Antibody design against a dodecin domain-containing protein

The target was a dodecin domain-containing protein from Rhodopila globiformis: MAVASVTKITAASADGFDAAVREGLERANKTLRNITGLHVMEQKASVNNGKISEYRVTMEVTFILES

The starting antibody Fv, numbered sequentially along each chain, was: VH: QVQLVQSGAEVKKPGASVKVSCKASGYTFTKYFMHWVRQAPGQGLEWMGEIFPDDGDTNYNEKFKSRVTMTRDTSTSTVYMELSSLRSEDTAVYYCARLARIFGLDLWGQGTTVTVSS VL: DIQMTQSPSSLSASVGDRVTITCRASQGIDNKLAWYQQKPGKAPKLLIYSASKLQTGVPSRFSGSGSGTDFTFTISSLQPEDIATYYCQQAGFDSSTFGQGTKLEIK

In silico complex, binder last:
């Protein structure tokens, strides 16, 4: 029996929100199996001296939990 | 068989470094994170960090971040944990453990005793 | 860091008793939690992963439940061989934390 599960991950990149999503997915793939989708919950950016220094996303990753 | 075999016991003086090895066999070494966990005498388990053997990416417990280095050799399927600037409170059994269950360390090495004495 | 608080620190129970150990996370961790058994002089052994999934080869008297911040580990009918220390572990993507452990003794 396959059950879809959801878990949160936070990831960051200096290169944009799209890059932060890819970093988060790459990390999730090292631990989770059968990722089927993701849902970006939050997008935040750090600013230093008037310039964005970091793009950060918090996202829910959907995966199939099997034994 | 699927197993993790660690290097033998070490006795070190304060200020020295120790490097513990953990050799994996019986499974695809690069597929799973390897974690390091220590246990001081009479104390609980303490997470030290992890390494992904495929690319060598690491995450360390902030407590050890300035003194710990984790590396791997994919040709020998071995991970290493090096702890520098040893003190007496670093006396512990050091374990490697594989993360192959989703959120669960399912395979553990036998442990390596490191004794730091003056 | 996420703190994991286990309760109780120790307990004594009789063979056949139902034993319950709890673990509380300082912030939500979804189901990123595992339970381990450790006997003296041995490496820990995984019992429960993903908060509630029974590891292969582990007797069905062991179970886990909970999500978010409050987790429970249960031995439905305590056996003599269950004398051990039990640990919960928060298994985050970039960091991890163990509870302080629960020492279980048989009366």
């Amino acid at each position: 029996m396959a059950v879809a599960s959801v878990t949160k991950i936070t990831a960051a990149s200096a290169d944009g929100f799209d890059a932060a999503v890819r970093e988060g997915l790459e990390r999730a793939n090292k631990t989770l199996r059968n990722i089927t989708g993701l849902h970006v919950m939050e997008q935040k950016a750090s600013v230093n001296n008037g310039k964005i220094s970091e793009y950060r996303v918090t996202m829910e990753v959907t995966f199939i939990l099997e034994s | 068989q699927v197993q993790l075999v660690q290097s033998g016991a070490e006795v070190k003086k304060p200020g020295a470094s120790v490097k513990v090895s953990c050799k994996a066999s019986g499974y695809t070494f690069t597929k799973y994170f390897m974690h390091w966990v220590r246990q001081a005498p009479g104390q609980g388990l303490e997470w030290m960090g992890e390494i992904f053997p495929d690319d060598g990416d690491t995450n360390y417990n902030e407590k050890f971040k300035s003194r710990v280095t984790m590396t791997r050799d994919t040709s020998t399927s071995t991970v290493y944990m090096e702890l520098s600037s040893l003190r007496s409170e670093d006396t512990a059994v050091y374990y490697c453990a594989r993360l192959a269950r989703i959120f669960g360390l399912d395979l553990w090495g036998q442990g390596t005793t490191v004794t730091v004495s003056s | 860091d996420i703190q994991m608080t286990q309760s109780p620190s120790s307990l004594s129970a009789s063979v056949g008793d139902r034993v319950t150990i709890t673990c509380r996370a300082s912030q939500g961790i979804d189901n990123k939690l595992a339970w381990y058994q450790q006997k003296p002089g041995k490496a820990p052994k995984l019992l429960i992963y993903s908060a509630s999934k029974l590891q292969t080869g582990v007797p069905s008297r062991f179970s886990g439940s909970g999500s978010g911040t409050d987790f429970t580990f249960t031995i439905s009918s305590l056996q003599p061989e269950d004398i051990a220390t039990y640990y919960c572990q928060q298994a985050g993507f970039d960091s991890s934390t163990f509870g302080q452990g629960t020492k279980l003794e048989i009366k």

Every structure and effect on binding described here was computed by a predictive model, and none was measured.

The first step combined heavy F52Y and light N31Q, and predicted affinity was much higher. In CDR-H2, heavy Y52 lay against target K30 just as phenylalanine had. In CDR-L1, light N31 had made no stable contact, whereas Q31 hydrogen-bonded to target T7 and the backbone of V6. Glutamine's extra methylene plausibly brought the amide within reach of this strand, although the replacements were not tested separately. Both entered the baseline, the best design so far.

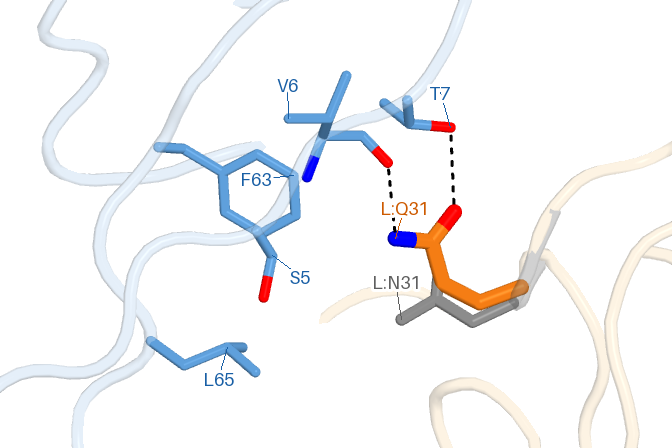
Light N31Q is shown near target S5, V6 and T7, with the old side chain gray, the new one orange and target residues blue. Only one of the repeated predictions is pictured each time, with dashes for its possible hydrogen bonds; a bond that most other predictions lack is treated as absent in the text.

Heavy L99H, A100Y and F103W, all in CDR-H3, had a strongly negative predicted effect. Heavy H99, like leucine, only grazed target T31, and W103 kept the packing on T31 and L32 while adding T7. However, heavy Y100 lost alanine's backbone hydrogen bond to target R33, and light Q31 lost its bonds to the strand. New contacts from heavy K31 to target R33 and light D94 to target R27 did not compensate. The added bulk may have shifted the antibody, and the baseline stood.

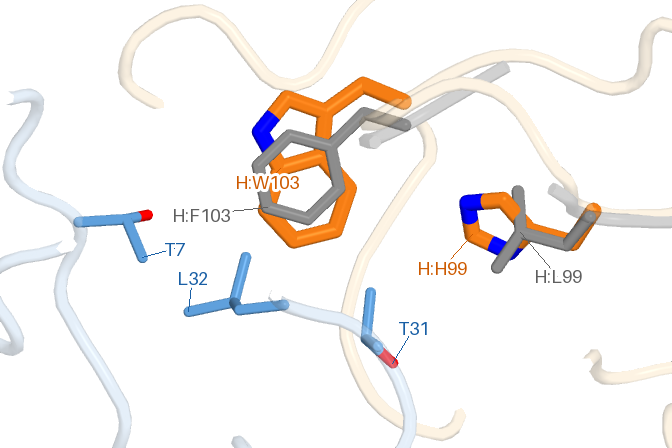
Heavy F103W and L99H are shown with target T7, T31 and L32.

With heavy F103H and light F93L, predicted affinity was far lower. Both phenylalanines had packed on target T31 and L32, at the end of the helix, and light F93 in CDR-L3 also reached T7, I9, R27 and A28. The variant had no reliable placement, so its contacts could not be read. A polar ring and a smaller aliphatic group probably filled this shared surface poorly. Neither was kept.

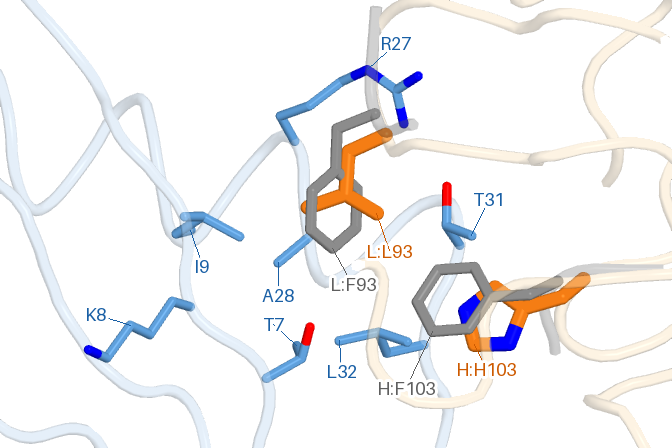
Light F93L and heavy F103H are shown with target T7, I9, R27, T31 and L32.

The next step paired light F93L with heavy R101K, and predicted affinity was lower. Heavy R101 had lacked a stable contact, and lysine merely brushed target R33. Light L93 held target I9, R27 and A28, including the backbone bond to R27, but lost T7, T31 and L32. This suggested that leucine was too small to span strand and helix fully, and the pair was dropped.

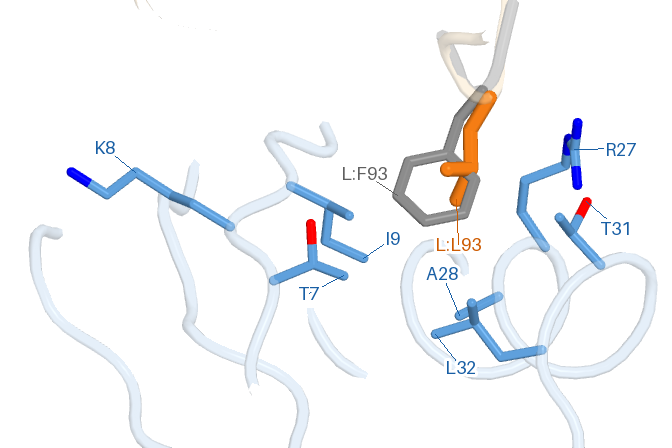
Light F93L is shown among target T7, I9, R27, A28, T31 and L32.

Heavy R101E with heavy F103N gave a large negative predicted effect, and the model could not place the antibody with confidence. One replacement reversed a charge that had no steady target partner. The other put a small polar amide where a ring had covered target T31 and L32. Lost nonpolar packing was a likely cause, though the charge could also have altered the loop. The baseline remained.

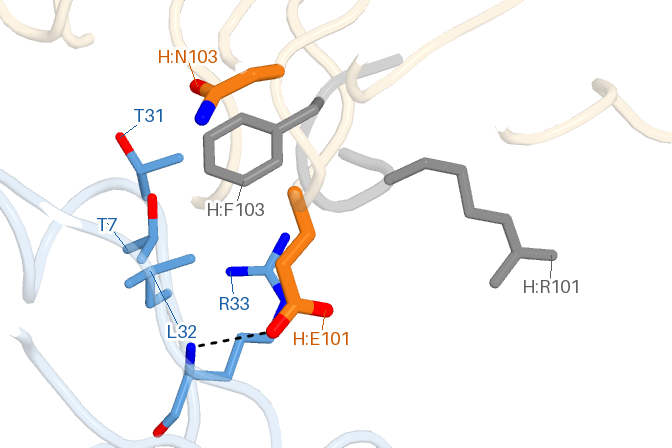
Heavy R101E and F103N are shown with target T7, T31, L32 and R33.

Heavy I102F and light D94W left predicted affinity about the same. Light D94 had scarcely reached target R27, whereas tryptophan packed on I9, A11 and R27 and hydrogen-bonded to the T10 backbone. Meanwhile, heavy F102 gave up isoleucine's hydrophobic contacts with target L32, F63 and L65 and only skimmed T31. Gain and loss may have cancelled, and the pair was not adopted.

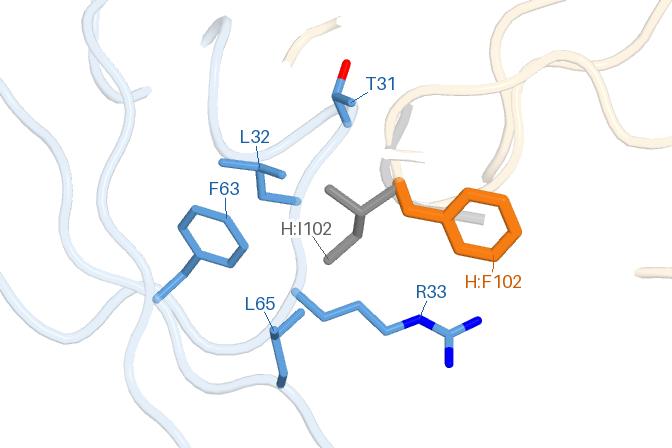
Heavy I102F is shown near target T31, L32, F63 and L65.

Predicted affinity was much lower after heavy F103Y and light K32L, with no dependable pose. Light K32, in CDR-L1, had hydrogen-bonded to target T7 and the K8 backbone, which a leucine side chain cannot do. Tyrosine added a hydroxyl to the ring that had rested on target T31 and L32. Either could have disturbed the fit, and both were discarded.

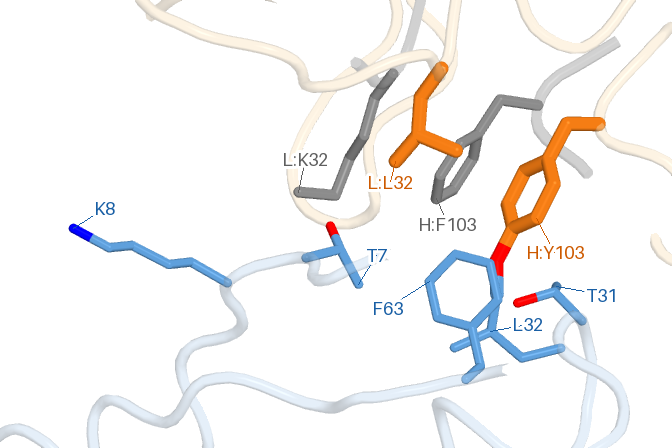
Heavy F103Y and light K32L are shown with target T7, K8, T31 and L32.

Heavy I102F and light D94W returned together with heavy F33G, and the predicted effect was positive. Glycine gave up the CDR-H1 ring's packing on target R27 and K30. Yet heavy F102 now lay against target L32, R33, F63 and E66, light W94 packed on I9 and R27 and bonded to the T10 backbone, and light Q31 gained a bond to S5. Since the pair alone had been neutral, heavy F33G made the difference in this setting, perhaps by giving the antibody room to settle. All three joined the baseline.

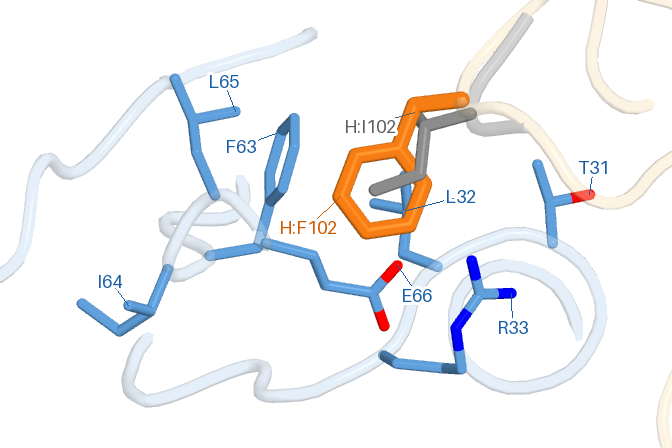
Heavy I102F is shown with target L32, R33, F63, L65 and E66.

Heavy D54G and D57E, both in CDR-H2, gave higher predicted affinity. Heavy position 54 had no lasting target contact before or after. Heavy E57 preserved the salt bridge to target K30 but approached the like-charged E26, while heavy K31 came near target R33, another like charge. These contacts did not explain the gain. Both replacements were carried forward.

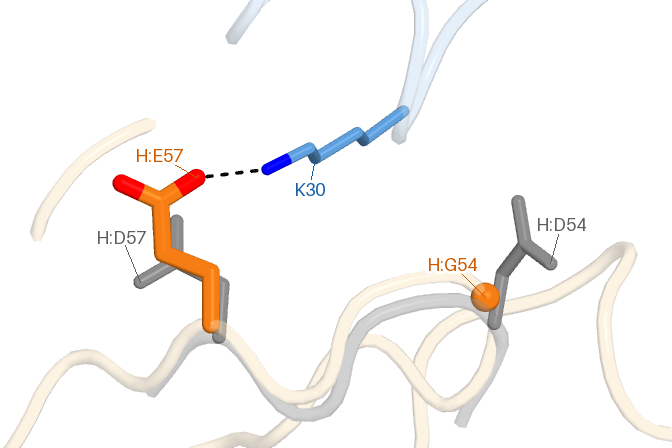
Heavy D57E and D54G are shown with target K30.

For light D30T, Q31N and W94D, the predicted effect was strongly negative, and no trustworthy pose emerged. Light D30, in CDR-L1, had hydrogen-bonded to target T7 and the K8 backbone, with light Q31 and W94 gripping the same strand on either side. Shortening or reshaping all three probably loosened that hold, so the baseline was retained.

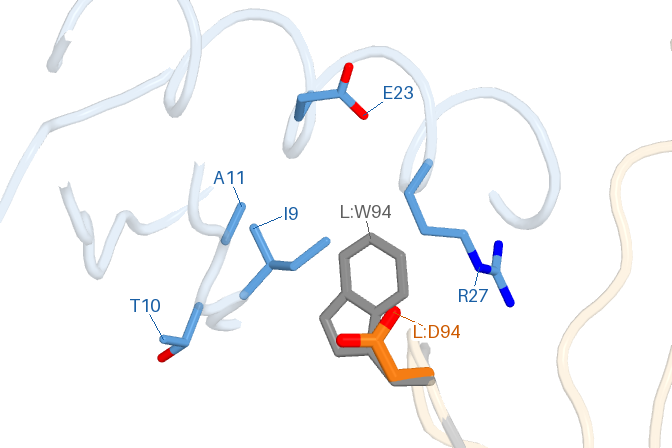
Light W94D, laid onto the earlier design's pose, is shown with target I9, T10, A11 and R27.

Heavy A100P, F102Y and F103A made predicted affinity far lower. Proline, which has no backbone NH, lost the bond to target R33, and heavy A103 lost the ring's packing on T7, T31 and L32. Heavy Y102 kept target L32 and F63 and hydrogen-bonded to T7, but left R33, L65 and E66. Light Q31 also lost its strand bonds, suggesting that changes in CDR-H3 spread across the interface. None was kept.

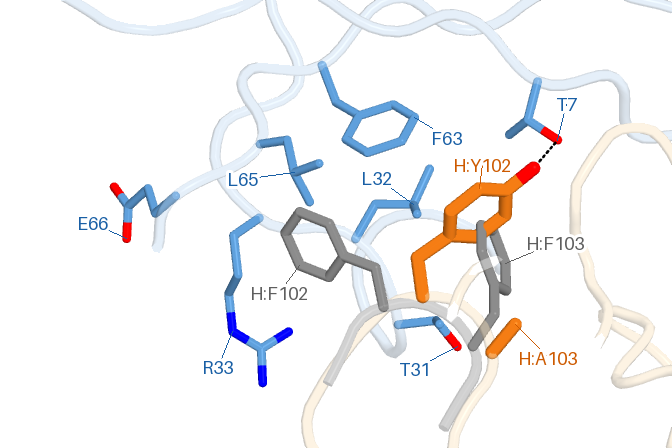
Heavy F102Y and F103A are shown with target T7, T31, L32, R33 and F63.

Light D30I and Q31L likewise had a large negative predicted effect, leaving the binding pose uncertain. The original side chains had hydrogen-bonded along target S5 to K8. Hydrocarbon side chains cannot satisfy such hydroxyl and backbone groups, which probably accounted for the loss. The baseline was unchanged.

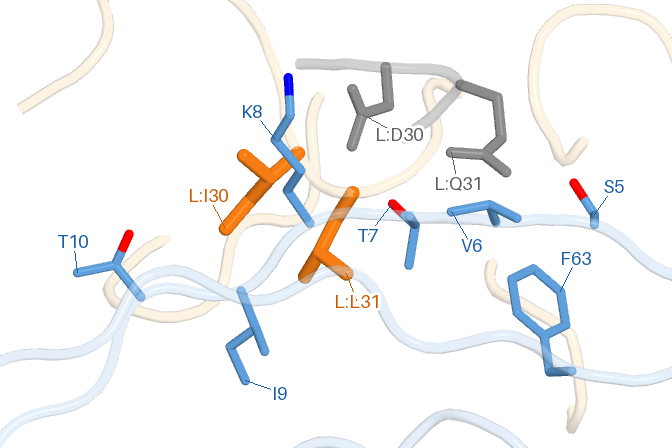
Light Q31L and D30I, laid onto the earlier design's pose, are shown with target S5, V6, T7 and K8.

Heavy Y52A with light D30N gave much lower predicted affinity and no convincing placement. Alanine removed the ring that had packed on target K30. Asparagine kept aspartate's shape beside target T7 and K8, but dropped the charge and turned an acceptor into a donor. Their separate costs were unknown, and both were set aside.

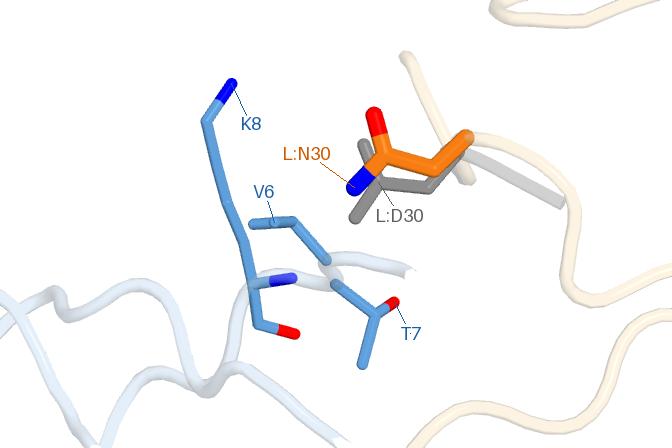
Light D30N, laid onto the earlier design's pose, is shown with target V6, T7 and K8.

The predicted effect of light D30S and F93I was also strongly negative, again without a reliable pose. Serine may have been too short for aspartate's bonds to target T7 and K8, and branched isoleucine a poor substitute for the flat ring between target I9 and the helix. Neither entered the baseline.

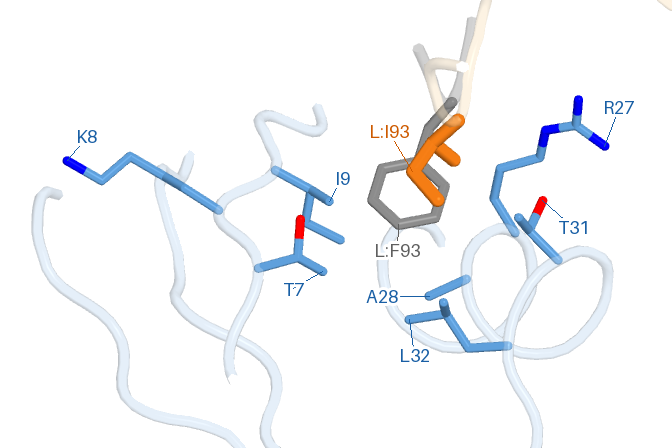
Light F93I is shown among target T7, I9, R27, A28, T31 and L32.

After heavy E50Y and light W94S, predicted affinity was far lower and the antibody's position was unresolved. Heavy E50, in CDR-H2, had formed a salt bridge with target R27, while light W94 packed against that same arginine and I9. Removing both its counter-charge and its aromatic cover was probably costly, and the variant was dropped.

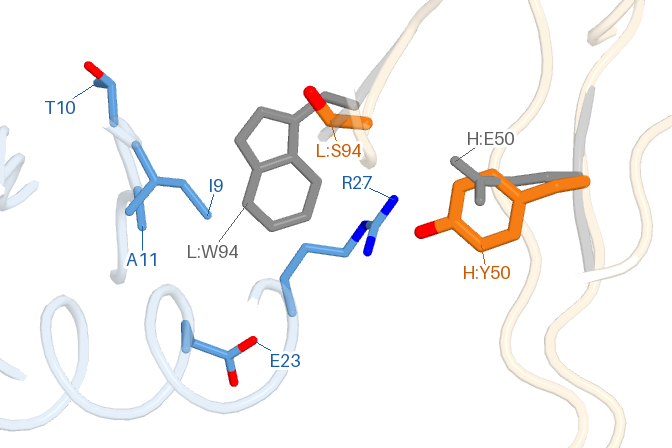
Light W94S and heavy E50Y, laid onto the earlier design's pose, are shown with target I9, T10 and R27.

Light D30E and G92R produced a large negative predicted effect. Light E30 kept the bonds to target T7 and K8 and added packing on both. Light G92, in CDR-L3, had just touched target R27, whereas arginine found no stable contact. Light W94 gained packing on target T10 and A11, but heavy F102 lost E66 and heavy F103 lost L32. Arginine's bulk or glutamate's length may have tilted the antibody. The baseline stayed.

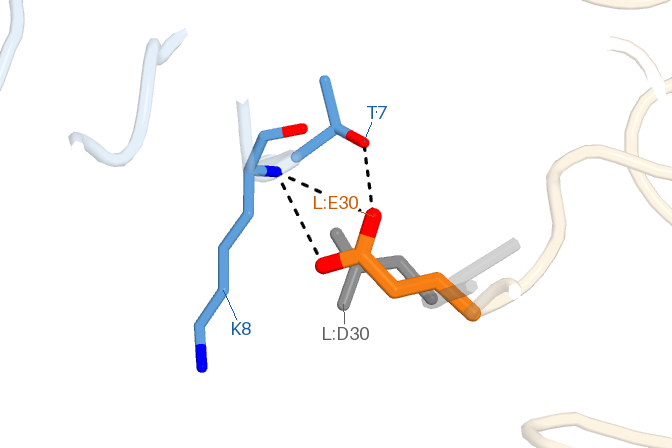
Light D30E is shown with target T7 and K8.

The best design therefore carried heavy F33G, F52Y, D54G, D57E and I102F with light N31Q and D94W. Its modelled interface was confident, and its predicted affinity was much higher than at the start.

Its sequence was: VH: QVQLVQSGAEVKKPGASVKVSCKASGYTFTKYGMHWVRQAPGQGLEWMGEIYPGDGETNYNEKFKSRVTMTRDTSTSTVYMELSSLRSEDTAVYYCARLARFFGLDLWGQGTTVTVSS VL: DIQMTQSPSSLSASVGDRVTITCRASQGIDQKLAWYQQKPGKAPKLLIYSASKLQTGVPSRFSGSGSGTDFTFTISSLQPEDIATYYCQQAGFWSSTFGQGTKLEIK

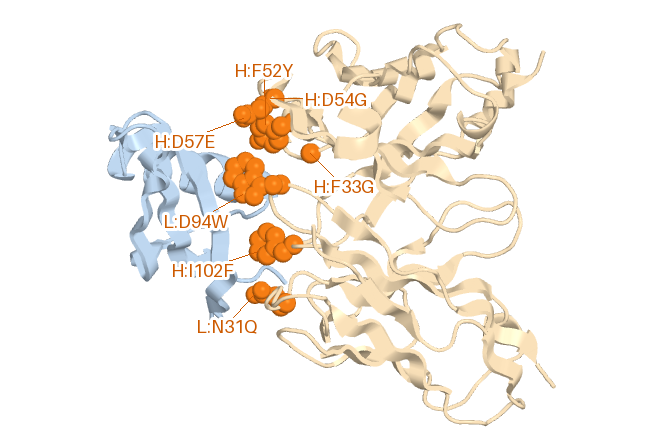
The final complex is shown with the target pale blue, the binder pale orange and side chains that differ from the start as orange spheres.

Overall, the predictions favored hydrogen-bonding side chains along target S5 to K8, supplied by light D30, Q31 and K32. They favored aromatic packing from light F93 and W94 around target I9 and R27, heavy F103 on target T31 and L32, and heavy F102 near target F63, with these rings at 94 and 102 helping only alongside glycine at heavy 33. The helix suited acidic partners, heavy E50 for target R27 and heavy D55 and E57 for target K30, with heavy Y52 packed alongside and heavy A100 bonding through its backbone to target R33. They disfavored variants that replaced light D30, made CDR-L1 hydrophobic, exchanged light F93 or heavy F103, or put a large residue at light 92. Because replacements came in groups, these preferences were firmer for regions than for single positions.